Substitutions in an antibody Fv against a bacterial DUF1918 domain-containing protein

Target sequence: MSMQRIRDYYGVPAKRGMRVTVDGKPGVITGTTRGPMHLRVRFDHAPKHTIPAHPTWEVEYNNPETETTP

Starting Fv, numbered sequentially along each chain: VH: EVQLVESGGGLVQPGGSLRLSCAASGFTISSYHMHWVRQAPGKGLEWVAEFSRNGGVTYYADSVKGRFTISADTSKNTAYLQMNSLRAEDTAVYYCARLGDKPPSPLGSGGFDYWGQGTLVTVSS VL: DIQMTQSPSSLSASVGDRVTITCRASQSDFILVAWYQQKPGKAPKLLIYSNDYLQSGVPSRFSGSRSGTDFTLTISSLQPEDFATYYCQQEDDGLWTFGQGTKVEIK

A model of the two together, with the target as the first chain:
Amino acid sequence: MSMQRIRDYYGVPAKRGMRVTVDGKPGVITGTTRGPMHLRVRFDHAPKHTIPAHPTWEVEYNNPETETTP
Amino acid sequence: EVQLVESGGGLVQPGGSLRLSCAASGFTISSYHMHWVRQAPGKGLEWVAEFSRNGGVTYYADSVKGRFTISADTSKNTAYLQMNSLRAEDTAVYYCARLGDKPPSPLGSGGFDYWGQGTLVTVSS
Amino acid sequence: DIQMTQSPSSLSASVGDRVTITCRASQSDFILVAWYQQKPGKAPKLLIYSNDYLQSGVPSRFSGSRSGTDFTLTISSLQPEDFATYYCQQEDDGLWTFGQGTKVEIK
């Protein structure tokens, strides 16, 4: 439910388990935050923690199916 | 330059309806989350409604759910607040505001960086 | 509902004083607070967002800070034009809440 809110609110293809790059740093989406609508990301360089990440701040969503708009 | 201009306020009887408009210039409204915030005379700020960028989601304060509808017309670069079943406690200056899209970091978010001048709605017999 | 408890509700201070205004959030988790100034008859103006980031064009005497669930707006040296009401704000899962406001009076 919270991930669907992020997808709809920000227009991003986020889902739990998806690989992302945030400002050039790779990681995996593990969930969402309580409070502000941010993702939680486990970065490869710091795998013991999840960190809030704004869904459109320098985020590349890896391996989503590309949607073509007119 | 970014500007927001509200219109449509006025005097209305309880149970009546009004539609407020928020004309945007200097930016594309569909690229930003848009908000309505109201302020009753002599009182503080109360958030009312949000229309998410690209129109994906709307949110409402409990005090207005079922009576107010926020919307936007991207071809006119304008947001709207349809207010139905108005009550005396809805009397306020209504502001539209834009949520900034430039968080300072991945841990941050924007604030309401531009506001209109407000439009007064008076609900009275 | 998420609540922001803002204090004090009003204060009087002299030009040059250091003024602090506090908002307490009801949660201790991830919280982002913004601060607004409002002068009589005018729309609010954003001062601080993301707890401690200064909005462009806002004088550097304004700053924000956080300690636990307490968020503070500081005016390091009060100026006559700082007579206004100040509001904190947060967002929780698409719902937005303002504090009750703090009226700052200059003597």

All structures and binding changes described here were predicted by computation, not observed in experiments.

Trial 1. By the model's reckoning, VH His33Tyr/Ser109Pro bound far more weakly than the baseline, the starting Fv. His33 in CDR-H1 had packed against target Tyr9, while Ser109 in CDR-H3 had only grazed target His38 and His54. The variant could not be placed reliably on the target, so crowding by tyrosine and backbone strain from proline remained conjectures.

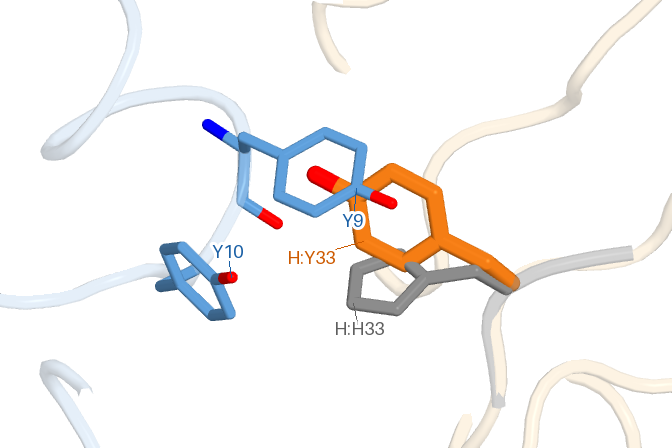
VH His33Tyr overlaid on the baseline pose, with the old side chain gray, the new one orange and target Tyr9 and Tyr10 blue. In every panel, a dashed line is a polar contact in that particular model; the text follows the consensus of the predictions, so the two can differ.

Trial 2. VL Asp92Leu was expected to bind about as well as the baseline. Asp92 in CDR-L3 had packed on target Gly35 and hydrogen-bonded to its backbone, whereas leucine hardly reached it. VL Asp93 lost its salt bridge to target Arg5, but new hydrogen bonds from VL Asp29 and Asp93 to the target backbone at Arg34 and Gly35, respectively, may have compensated.

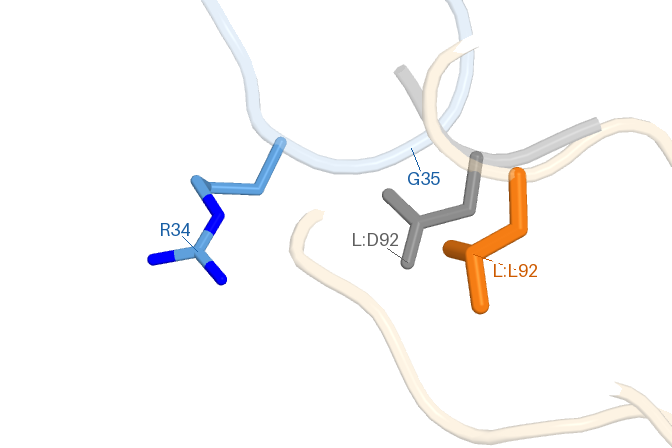
VL Asp92Leu beside target Arg34 and Gly35.

Trial 3. VH Gly56Ile with VL Asp93Ser enhanced predicted affinity and became the baseline. In CDR-H2, isoleucine packed against Asp8 of the target helix, which glycine had scarcely touched. Ser93 gave up the salt bridge and hydrogen bond to target Arg5 but kept the backbone pairing with target Gly35. The added packing plausibly helped, although neither substitution was tested alone.

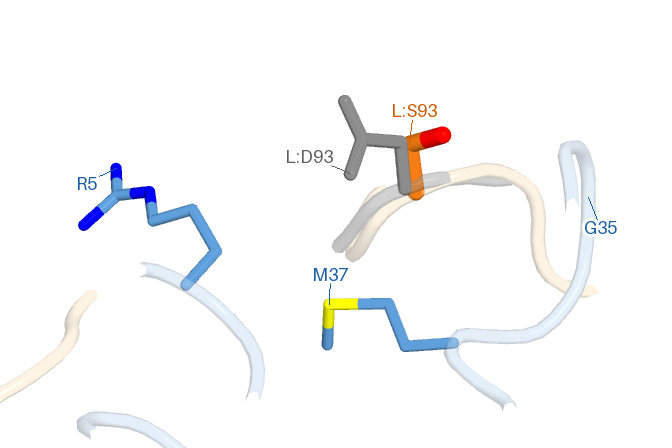
VL Asp93Ser near target Arg5, Gly35 and Met37.

Trial 4. After VH Ser105Arg/Gly108Asp, the binder showed a modelled loss in affinity relative to the baseline. Both positions lay in CDR-H3: arginine, like serine, merely brushed target Trp57, and Asp108 retained the backbone hydrogen bond to target His38. Elsewhere, VH Tyr59 stopped packing on target Arg5. The two new charges found no partners, so one or both may have paid for shedding water without any return.

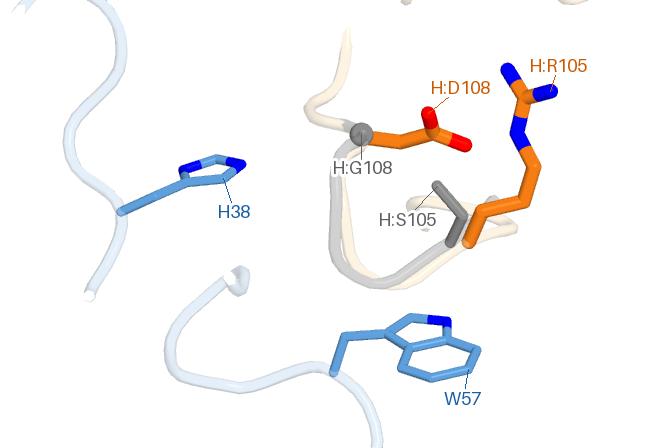
VH Ser105Arg/Gly108Asp with target His38 and Trp57.

Trial 5. The model rated VH Ile56His/Val57Asn/Ser105Leu a far weaker binder than the baseline. Ile56 had rested on target Asp8 and Val57 on both Asp8 and Tyr9, while Ser105 had been marginal. No dependable binding geometry emerged. Making two adjacent hydrophobic contacts polar was a possible cause, but Leu105 could not be excluded.

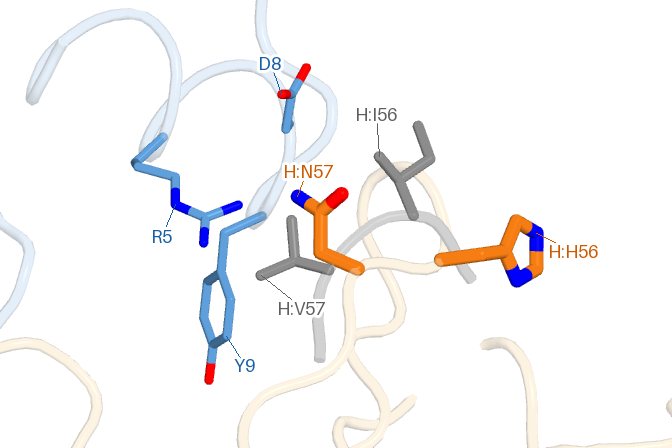
VH Ile56His/Val57Asn overlaid on the baseline pose near target Arg5, Asp8 and Tyr9.

Trial 6. VH Gly108Ala was predicted to bind more tightly than the baseline and was carried forward. Alanine kept the backbone hydrogen bond to target His38 and added no contact to explain the gain. Its methyl group may have restricted CDR-H3 to a suitable conformation, without the bulk or charge of the aspartate in trial 4.

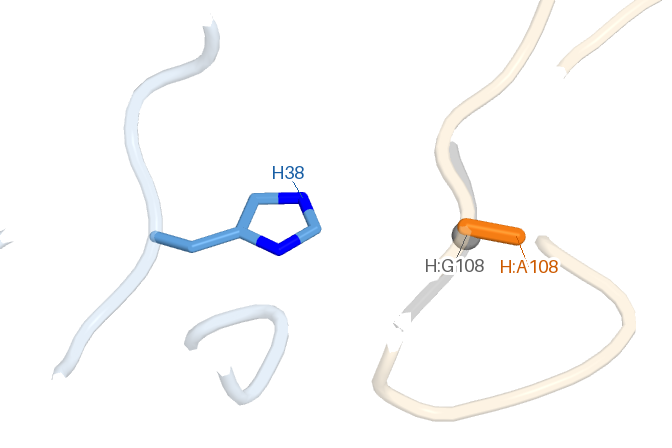
VH Gly108Ala next to target His38.

Trial 7. VH Glu50Asp with VL Ser28Ile reduced computed affinity. In CDR-H2, Asp50 both hydrogen-bonded to and packed on target Tyr9, as glutamate had, and neither residue at CDR-L1 position 28 made a lasting target contact. The contacts thus left the loss unexplained, though the shorter acid might have reached the tyrosine with poorer geometry.

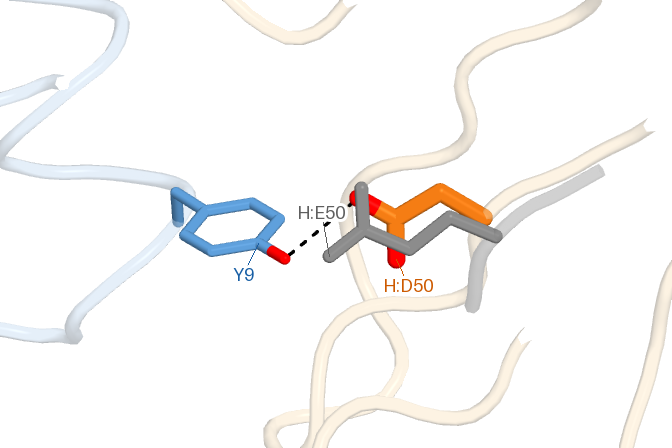
VH Glu50Asp beside target Tyr9.

Trial 8. With VH Asn54Asp, predicted affinity fell below the baseline. Asn54 in CDR-H2 had hydrogen-bonded to the backbone of target Asp8 and Tyr9, and aspartate held no stable contact. An amide can donate hydrogen bonds to backbone carbonyls whereas a carboxylate cannot, which probably accounted for the loss. Repulsion from target Asp8 may have added to it.

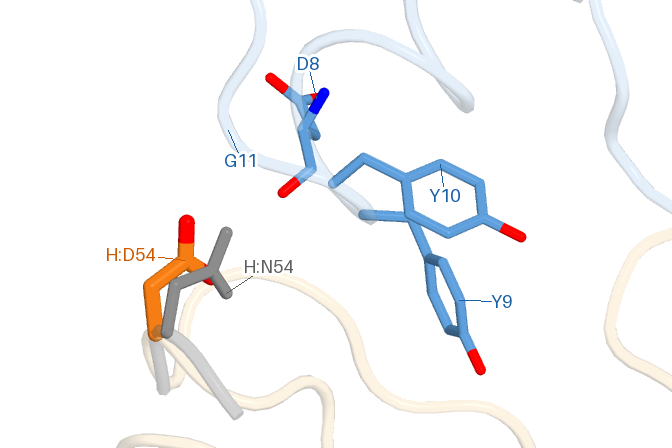
VH Asn54Asp near target Asp8, Tyr9, Tyr10 and Gly11.

Trial 9. According to the model, VH Asn54Asp/Leu107Val was a much weaker binder than the baseline. Asp54 again lost the hydrogen bonds to the target helix, while Val107 in CDR-H3 still packed on target Pro52. The drop exceeded that of trial 8, suggesting that the shorter, beta-branched valine fitted less well than leucine.

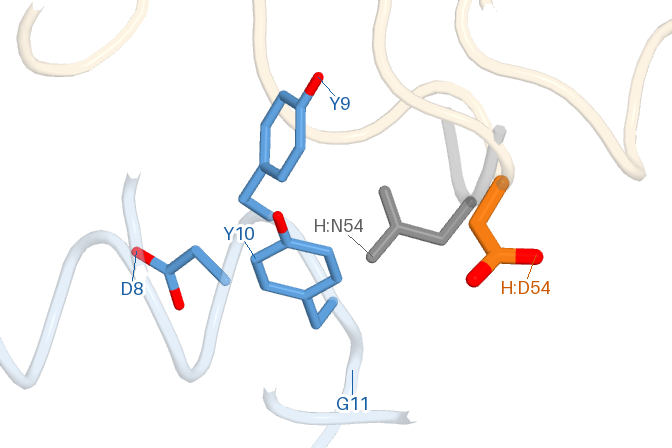
VH Asn54Asp, from the variant also carrying Leu107Val, with target Asp8, Tyr9, Tyr10 and Gly11.

Trial 10. VH His33Trp with VL Phe30Met was expected to bind far less tightly than the baseline. Phe30 in CDR-L1 had packed against target Thr33, Pro36, His38 and Pro52, and His33 against target Tyr9. The modelled complex was too uncertain to give new contacts. Either a bulky indole at position 33 or the loss of the flat ring at position 30 could have been responsible.

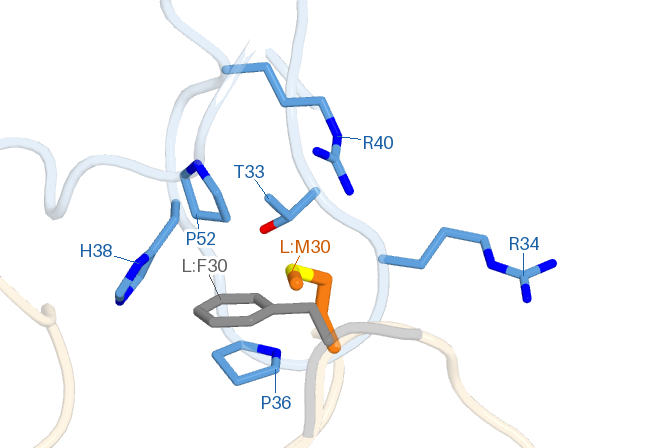
VL Phe30Met overlaid on the baseline pose among target Thr33, Arg34, Pro36, His38, Arg40 and Pro52.

Trial 11. VL Asp92Leu, now on the updated baseline, was roughly neutral for predicted affinity. Leucine traded aspartate's contacts with target Gly35 for packing on target Arg34, and VL Ser93 gained a hydrogen bond to the Arg34 backbone. As in trial 2, neighboring contacts appeared to make up for the lost bond.

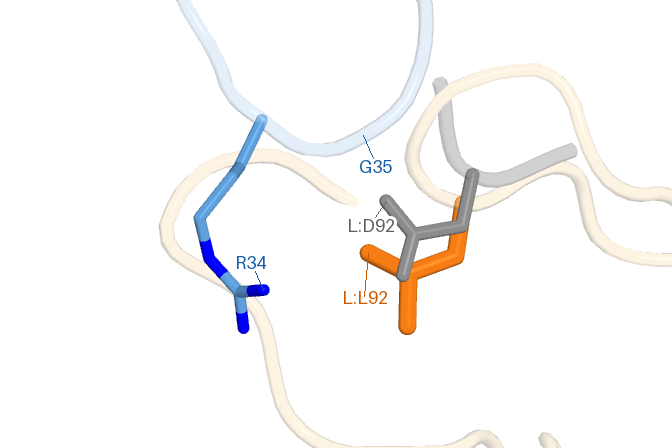
VL Asp92Leu on the updated baseline, with target Arg34 and Gly35.

Trial 12. After VH Leu107Met, computed affinity was about level with the baseline, and leucine was retained. Methionine kept the packing on target Pro52 and extended it to Ile51 on the same strand. Together with trial 9, this suggested that the site needed about leucine's reach and gained little from more.

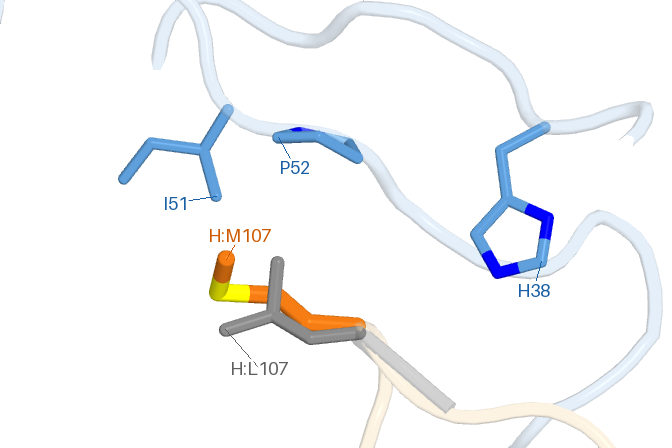
VH Leu107Met near target His38, Ile51 and Pro52.

Trial 13. In the model, VH Val57Asn/Pro103Trp bound far more weakly than the baseline. Trp103 in CDR-H3 preserved proline's packing on target His54 and Trp57 and its backbone hydrogen bond to the latter. Asn57 kept target Asp8 but lost Tyr9, as did VH Ser52, and VL Asp92 lost its bond to target Gly35. A loosened hold on Tyr9 was a plausible cause, consistent with trial 5, though removing the rigid proline may also have mattered.

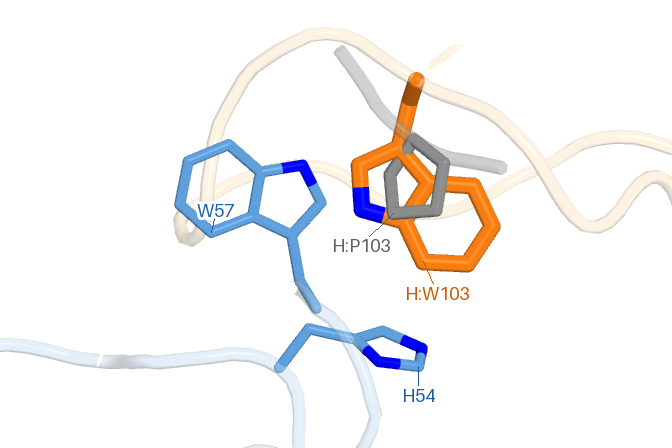
VH Pro103Trp against target His54 and Trp57.

Trial 14. VH Tyr59His/Pro106Met with VL Asp92Leu was predicted to bind more tightly and became the baseline. Pro106 in CDR-H3 had packed on target Ala53 and Trp57; methionine also reached target Val22, Phe43 and Ile51 while preserving the backbone pairing with target His54. His59 in CDR-H2 packed on target Tyr9 as tyrosine had. Leu92 gave up the bond to target Gly35 and made only glancing contacts, while VL Ser93 gained hydrogen bonds to the target Arg34 backbone. Filling the hydrophobic patch with a flexible side chain seemed the likeliest benefit, since Leu92 alone had been neutral, but Met106 was never separated from His59.

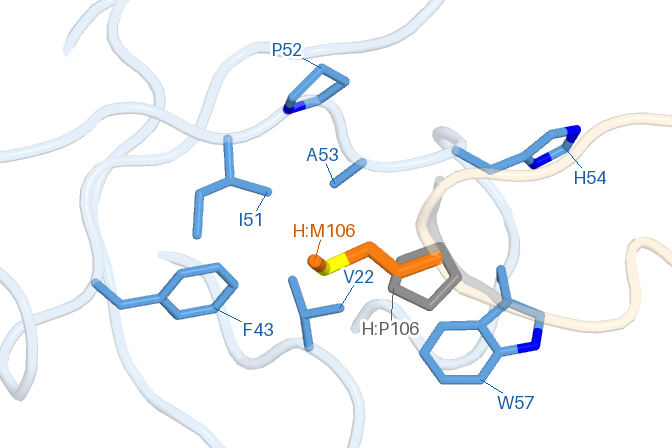
VH Pro106Met among target Val22, Phe43, Ile51, Pro52, Ala53, His54 and Trp57.

Trial 15. VH Ser105Thr with VL Ser28Pro left modelled affinity essentially unchanged and was not kept. Threonine stayed at the fringe of target Trp57, like serine. Proline removed a hydrogen bond that Ser28 made to the target Gly35 backbone in this baseline, suggesting that the bond contributed little.

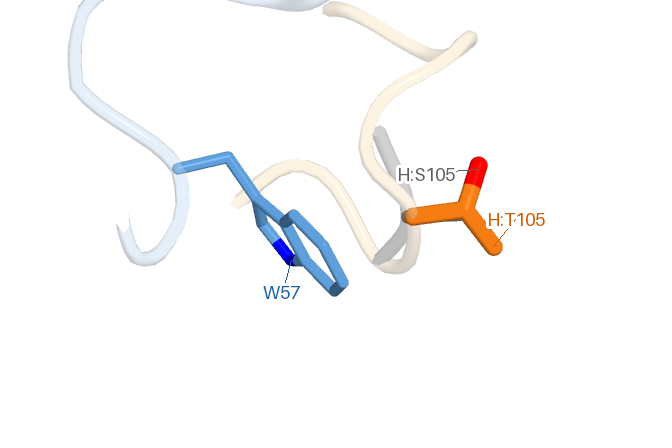
VH Ser105Thr beside target Trp57.

Trial 16. With VH His33Asn and VL Phe30Tyr/Glu91Asn, the binder showed a large predicted loss in affinity relative to the baseline. The substitutions removed the histidine ring from target Tyr9, added a hydroxyl to the ring lying against target Pro36 and Pro52, and replaced a CDR-L3 glutamate that had skimmed target Gly35, Pro36 and Met37. No trustworthy pose was obtained, so the cause could not be assigned.

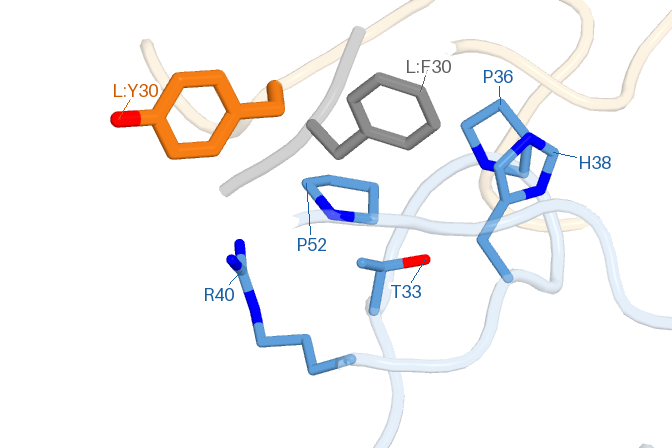
VL Phe30Tyr overlaid on the baseline pose near target Thr33, Pro36, His38, Arg40 and Pro52.

The best design was that of trial 14, carrying VH Gly56Ile/Tyr59His/Pro106Met/Gly108Ala and VL Asp92Leu/Asp93Ser. It had a confidently modelled interface and was predicted to bind far better than the starting Fv.

Final Fv: VH: EVQLVESGGGLVQPGGSLRLSCAASGFTISSYHMHWVRQAPGKGLEWVAEFSRNGIVTHYADSVKGRFTISADTSKNTAYLQMNSLRAEDTAVYYCARLGDKPPSMLASGGFDYWGQGTLVTVSS VL: DIQMTQSPSSLSASVGDRVTITCRASQSDFILVAWYQQKPGKAPKLLIYSNDYLQSGVPSRFSGSRSGTDFTLTISSLQPEDFATYYCQQELSGLWTFGQGTKVEIK

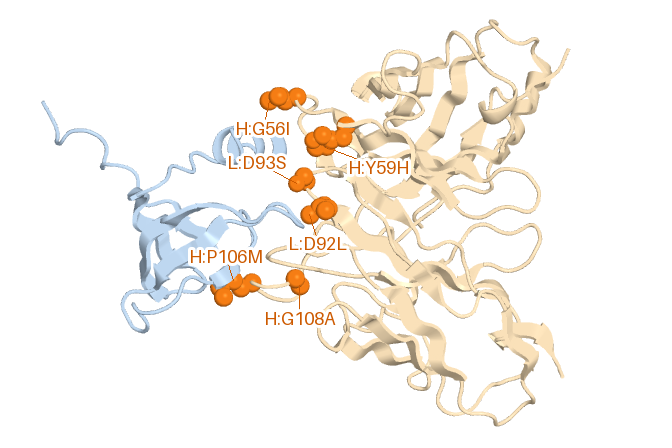
The final complex, with the target pale blue, the binder pale orange and side chains that differ from the start as orange spheres.

Overall, the predictions favored a binder that held three regions of the target. At helical Asp8 and Tyr9, they favored VH His33, Glu50 and Ser52 around the tyrosine, a hydrogen-bond donor at VH 54, aliphatic side chains at VH 56 and 57, and a ring at VH 59. On the surface formed by target Val22, Phe43, Ile51 to His54 and Trp57, they favored VH Pro103, a long flexible hydrophobe at VH 106, and leucine or methionine at VH 107, with a small alanine at VH 108 by target His38. Along the target loop from Thr33 to His38, the preferred design used VL Phe30 and Leu32 for packing, VL Ser93 for backbone hydrogen bonds, and VL Asp29, which also formed a salt bridge to target Arg40. VL 92 accepted aspartate or leucine.

The clearest thing to avoid was aspartate at VH 54. Substitutions tested only in combination also argued against replacing VH His33 or VL Phe30, shortening VH 50 or 107, making VH 57 polar, or adding unpaired charges to CDR-H3.